# Substitutions in a minibinder against a Bacillales discoidin domain-containing protein

The site on this discoidin domain-containing protein from Bacillales poses a mixed chemical problem. Its loops expose aromatic rings beside acidic, basic and amide side chains, so a binder must cover nonpolar surface while satisfying nearby polar groups. All complexes here are modeled, and all binding outcomes are predictions rather than measurements.

Target sequence: MYAIYDKANVDVTVTGQTGLVKIPQAQMTATSTSFQPGDDPSNALDGDVNTWWHIKWFGTDPLPQSIILNLGGAYKISKLDYLPRPDGGNGTITAYNIYVSQDGVQYTKVASGAWLQNNLLKEVNFAPVNASYIKLEATAGSGGFASASELNVYKIIEAPTLQYGNVRRKAGHCSSSGEIGT

Starting binder, 71 residues: NAKKTIKKIEERIEVGLKEALEYKEKVESEVKTMSSGEAEKKLEIFRERMKLFLKDLALDEERLRELKEAQ

Computed backbone of the complex, before any changes:
């Protein structure tokens, strides 16, 4: 179904639908509790699967270690996905906690779990929560390390839909859930 | 693109090797002042860490070779 619009004769009302969309990586920034120079936390946000954040190789940086994303705004979020290194190398995260924060200081745990040790995309869903920051804490990973090729965070939005509500126009128009002309 | 990825891999290898050498020198210095039991534990951690690093380095070198041959 699609709505036919005649700007002279119709009022258009926008109503929201709940949607789940990625926060653009370009607006986010990353820090971490440990990183190997050259494998900086920003590599998890660059869209290049052949770069990754990796914790420091040499020194006293045992797990747990964390990567923290500043979301670039305050959002209601409910999902994170995690792409391990495509080469199957060290630092594939196998156990984790997820924390969120509104101020970057006070953190609340919203999820914990385990992921299989392979290079496939992982995800975690959690109850919707307002946040400006999300922390992925690795408690176990291959070789005793943590790394991340890509991280994405999903916000809940109320997506506008066009409603065709004109008391002067009634002929044949249907409002449907978010698609016009289909 | 391949050119950008090659540069990032080369940088990772260069920085990693520099830090591996520094770590080796640090451990060698530290064990000189430890008891033999403490030194043995530290050397075992060092050897295992180096083994894992060298495994990753080999993956990077293979990836680098593949990318350069494709050009």

The binder meets the site with its first and second helices. Target residues are always labeled as such, and all others belong to the binder. Each variant is built on, and compared with, the best design so far.

Variant 1. L59R replaces a second-helix leucine resting against target D87. Predicted binding moves downward, and leucine stays. The arginine still touches target D87 but approaches target R85, while L52 and D56 each lose a hydrogen bond to target N90. Repulsion between the arginines may be responsible.

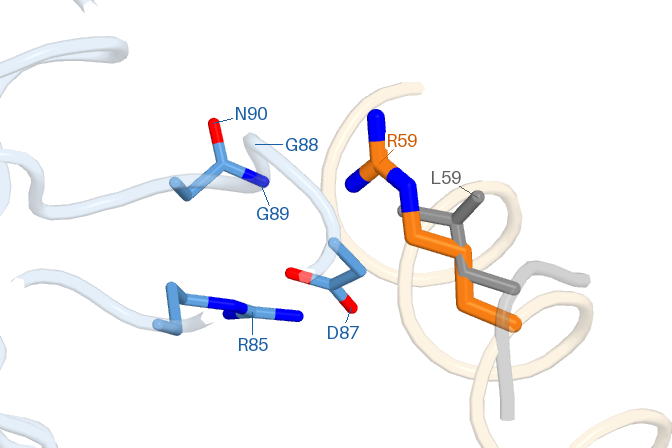
L59R near target R85, D87 and N90, with the old side chain gray, the new one orange and target residues blue. Only one of the repeated predictions is pictured each time, with dashes for its possible hydrogen bonds; the text counts only contacts that most of the models share.

Variant 2. V15A shortens a first-helix side chain lying against target P37. The modeled complex is essentially unaffected, and valine is kept. Alanine makes no consistent contact, while R63 gains interactions with target N50, W52 and D87. Either valine contributes little or these gains offset its loss.

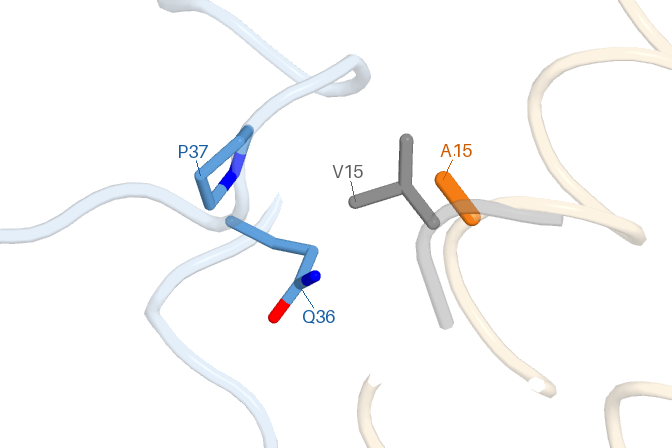
V15A near target Q36 and P37.

Variant 3. E19L and Y23I alter the first helix, where E19 hydrogen-bonds to target Q36 and pairs with target K56, and Y23 contacts target F58. The prediction is a regression, and neither is kept. Both new residues touch target F58, but the polar links of E19 and the K8 salt bridge to target D46 disappear. Those losses may matter, though the substitutions cannot be judged separately.

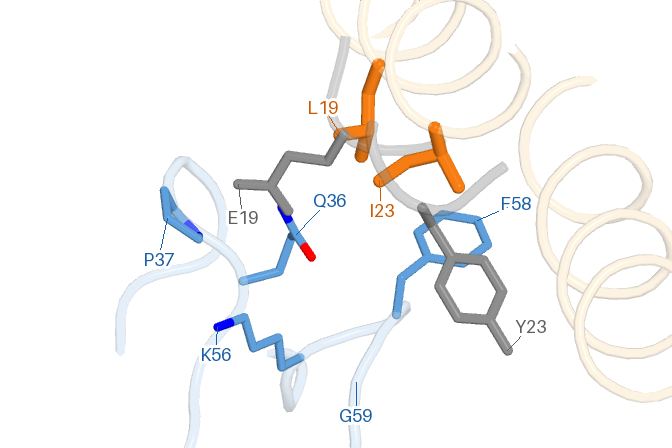
E19L and Y23I near target Q36, K56 and F58.

Variant 4. G16S adds a side chain where the first helix only grazes target Q36 and F58. Modeling suggests that affinity is retained, and glycine stays. Serine remains just as peripheral, which probably explains the indifference.

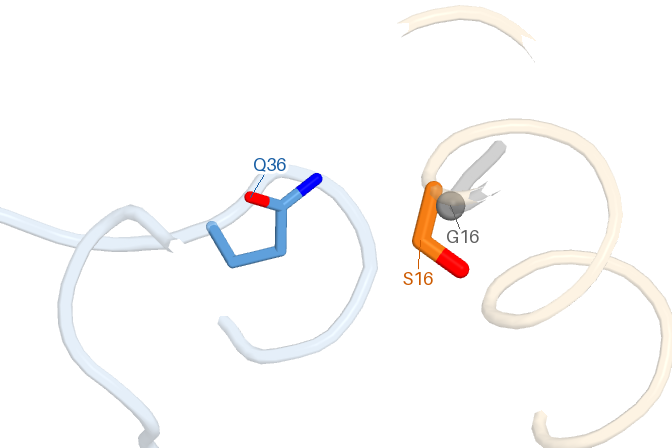
G16S near target Q36.

Variant 5. V15F puts an aromatic ring in place of the valine on target P37. The modeled complex appears more stable, and this becomes the best design so far. Phenylalanine covers target P37 and G38, although K8 loses its salt bridge to target D46. Fuller nonpolar coverage of the proline plausibly helps.

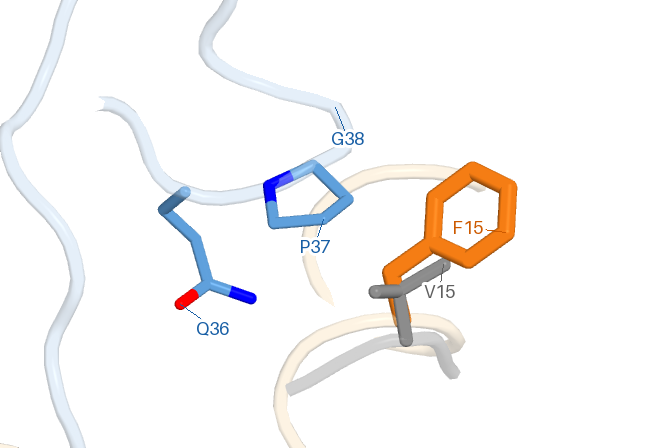
V15F near target P37 and G38.

Variant 6. E19D shortens the glutamate, which in the current model hydrogen-bonds to target Q36 and touches target P37. Predicted binding rises, and the substitution is carried forward. Aspartate keeps the hydrogen bond and pairs with target K56. Glutamate made that salt bridge in the starting model too, so the benefit may lie in a shorter, less flexible side chain.

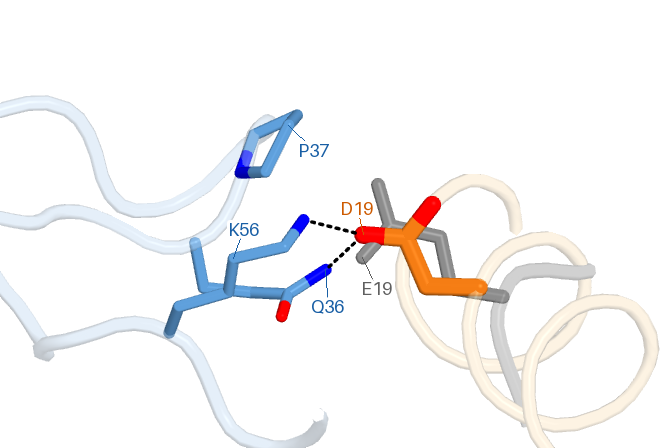
E19D near target Q36, P37 and K56.

Variant 7. L52F enlarges a second-helix residue that sits against target G143. The modeled complex is destabilized, so leucine remains. Phenylalanine adds contacts with target N90 and F145, but hydrogen bonds from D56 and R12 to the target backbone are lost. The larger ring may shift the binder enough to cost more than it contributes.

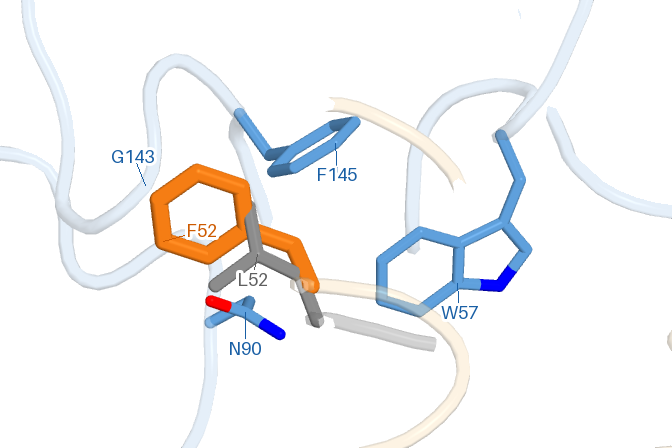
L52F near target N90, G143 and F145.

Variant 8. I9L changes the branching of a first-helix residue that just brushes target N50. The result is a predicted setback, and isoleucine is retained. Leucine has no persistent target contact, and hydrogen bonds from R12 to target N50 and from D56 to target N90 vanish. The effect is probably indirect, perhaps through helix packing.

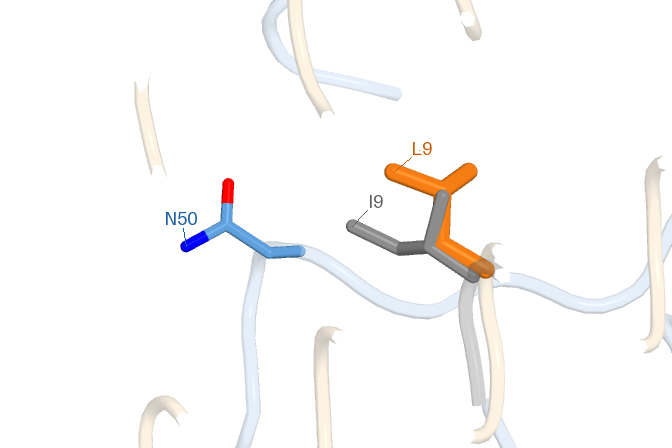
I9L near target N50.

Variant 9. K8R and R12K exchange basic residues on the first helix. K8 engages target N43, D46 and T51, while R12 pairs with target D39, rests on target W52 and hydrogen-bonds to the target N50 backbone. The binder is predicted to lose affinity, and both substitutions are dropped. R8 pairs with target D48 instead, and K12 keeps only target D39. Preserving charge apparently does not preserve the geometry of this network.

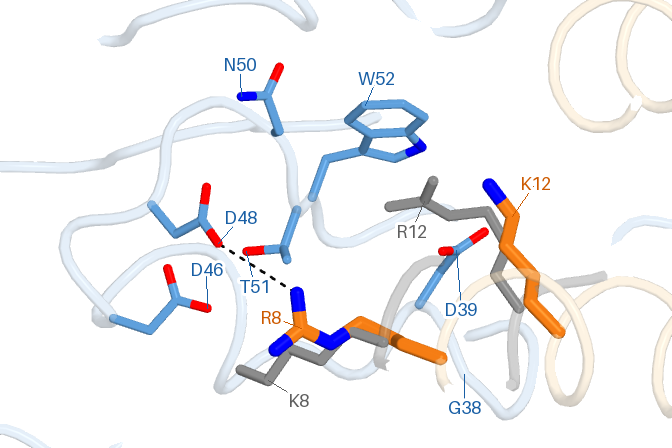
K8R and R12K near target D39, D46, D48, N50 and W52.

Variant 10. Y23L and R49H alter residues that both touch target F58. On the second helix, R49 also contacts target F145 and hydrogen-bonds to the target W57 backbone. The modeled complex appears far less stable, and the pair is discarded. The new residues keep these partners, so local contacts do not explain the drop. Elsewhere, R12 loses its bond to target N50 and nears the like-charged target R85.

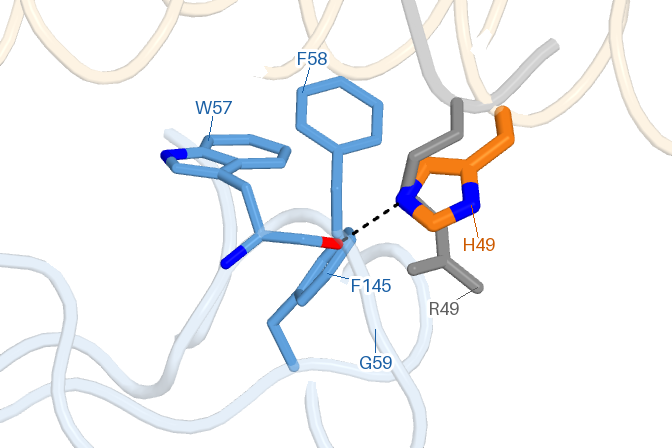
R49H near target W57, F58 and F145.

Variant 11. Y23W and M50W place tryptophans at two positions, one on each helix, that lie against target F58. Predicted binding falls sharply, and neither is adopted. Both still touch that ring. Crowding is conceivable, but the contacts reveal no cause.

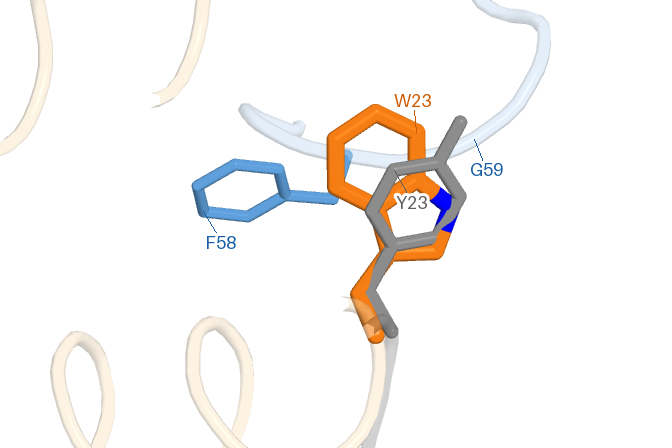
Y23W near target F58 and G59.

Variant 12. K8R and R12W replace the residues that form salt bridges with target D46 and D39, respectively. The modeled complex is strongly destabilized, and the original residues stay. R8 touches target G38 and T51, while W12 spreads over target Q36, G38, D39 and W57 and hydrogen-bonds to target D39. Both salt bridges are gone, and the added packing seems a poor replacement on this acidic surface.

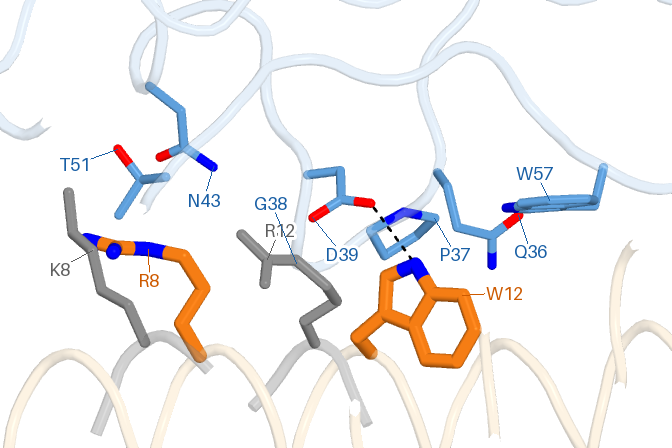
K8R and R12W near target G38, D39, T51 and W57.

Variant 13. F53I and L59K alter the second helix, where F53 lies against target W57 and F58, and L59 against target D87. The prediction is a large regression, so both are rejected. I53 keeps the aromatic partners and adds target F145, and K59 hydrogen-bonds to the target D87 backbone. Losing the ring may hurt, as may a positive charge at position 59, echoing L59R.

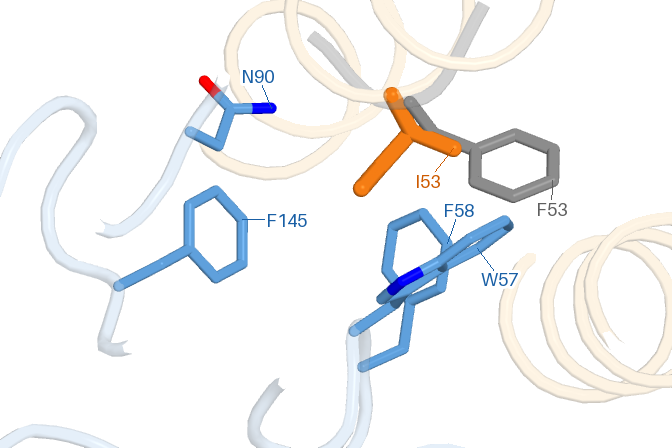
F53I near target W57, F58 and F145.

Variant 14. D19L and R49F remove the links from D19 to target Q36 and K56 and from R49 to the target W57 backbone. Modeling suggests a large loss of affinity, and neither is kept. L19 touches target F58, and F49 contacts target W57, F58 and F145. Even beside aromatic rings, nonpolar contact seems unable to replace these polar bonds, though each substitution's share is unknown.

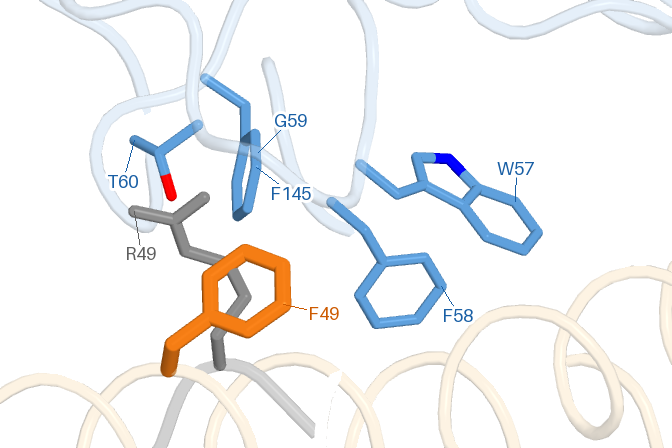
R49F near target W57, F58 and F145.

Variant 15. F15M swaps the ring covering target P37 and G38 for a flexible chain. The modeled complex appears about as stable, and phenylalanine stays. Methionine touches only target P37, suggesting that neither aromaticity nor the glycine contact is essential.

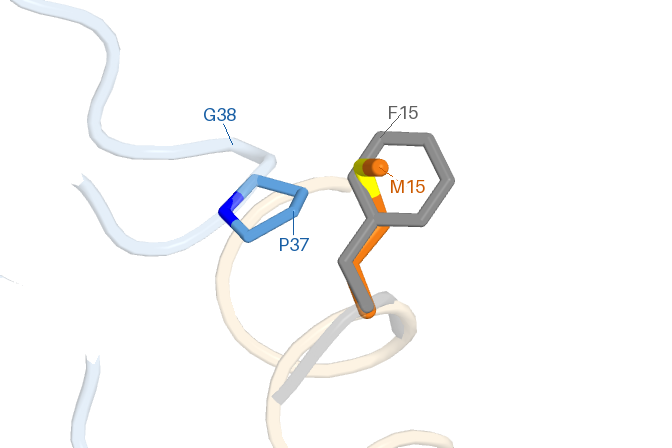
F15M near target P37 and G38.

Variant 16. F53K introduces a charge in place of the ring against target W57 and F58. Predicted binding declines, and the substitution is dropped. Lysine reaches both rings, but D56 loses some of its hold on target N90. An ammonium group probably suits this sheltered patch less well than a phenyl ring does.

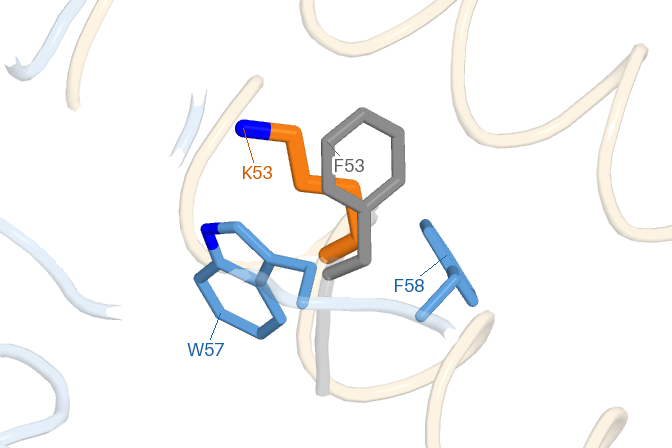
F53K near target W57 and F58.

Variant 17. F15L and R63K replace the ring on target P37 and G38 and a second-helix arginine that hydrogen-bonds to target N50. The modeled complex is stabilized, and both are carried forward. L15 retains target P37, while K63 only skims target N50. The contacts do not account for the gain, and neither substitution can be credited alone.

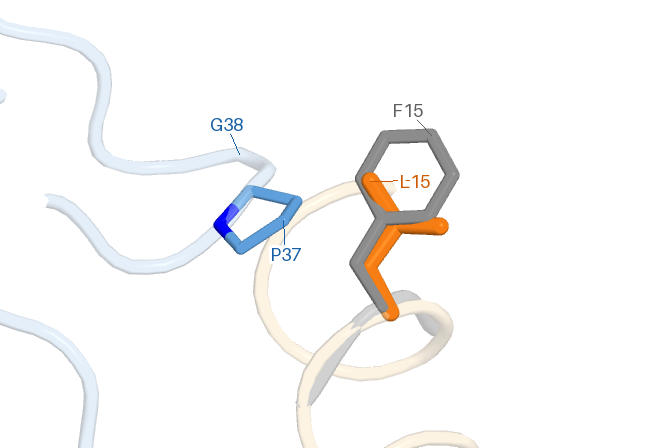
F15L near target P37 and G38.

Variant 17 is the best design overall. It differs from the start by V15L, E19D and R63K, and its predicted binding is far better, with a confidently modeled interface.

Final binder: NAKKTIKKIEERIELGLKDALEYKEKVESEVKTMSSGEAEKKLEIFRERMKLFLKDLALDEEKLRELKEAQ

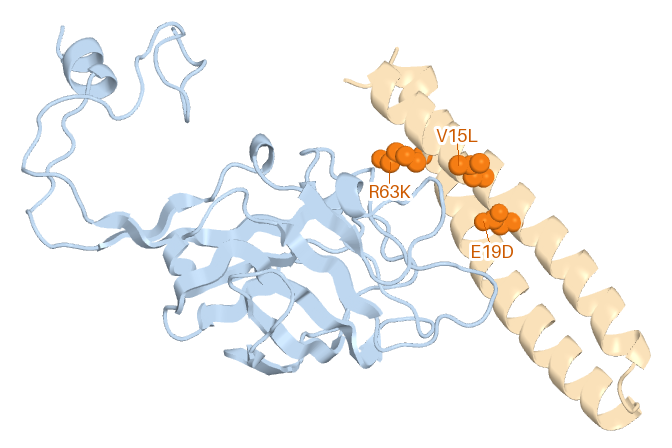
The final complex, with the target pale blue, the binder pale orange and side chains that differ from the start as orange spheres.

The predictions favor a binder that covers target W57, F58 and F145 with Y23, R49, M50, L52 and F53, keeping an aromatic ring at position 53 and leucine at 52. Around that patch, they favor precise polar partners: K8 for target N43 and D46, R12 for target D39 and N50, a short acid at 19 for target Q36, and R49 for the target W57 backbone. D56, itself never substituted, engages target R85 and N90, and several poorer variants loosen its bonds. Position 15 does best with a nonpolar side chain larger than valine over target P37, while position 16 tolerates serine and position 63 accommodates lysine.

The predictions disfavor positive charge at 53 or 59, leucine at 9, paired tryptophans at 23 and 50, and trading salt bridges or hydrogen bonds for nonpolar bulk. The evidence for positions 8, 12, 23, 49, 50 and 63 comes only from paired substitutions, so their individual preferences are less certain.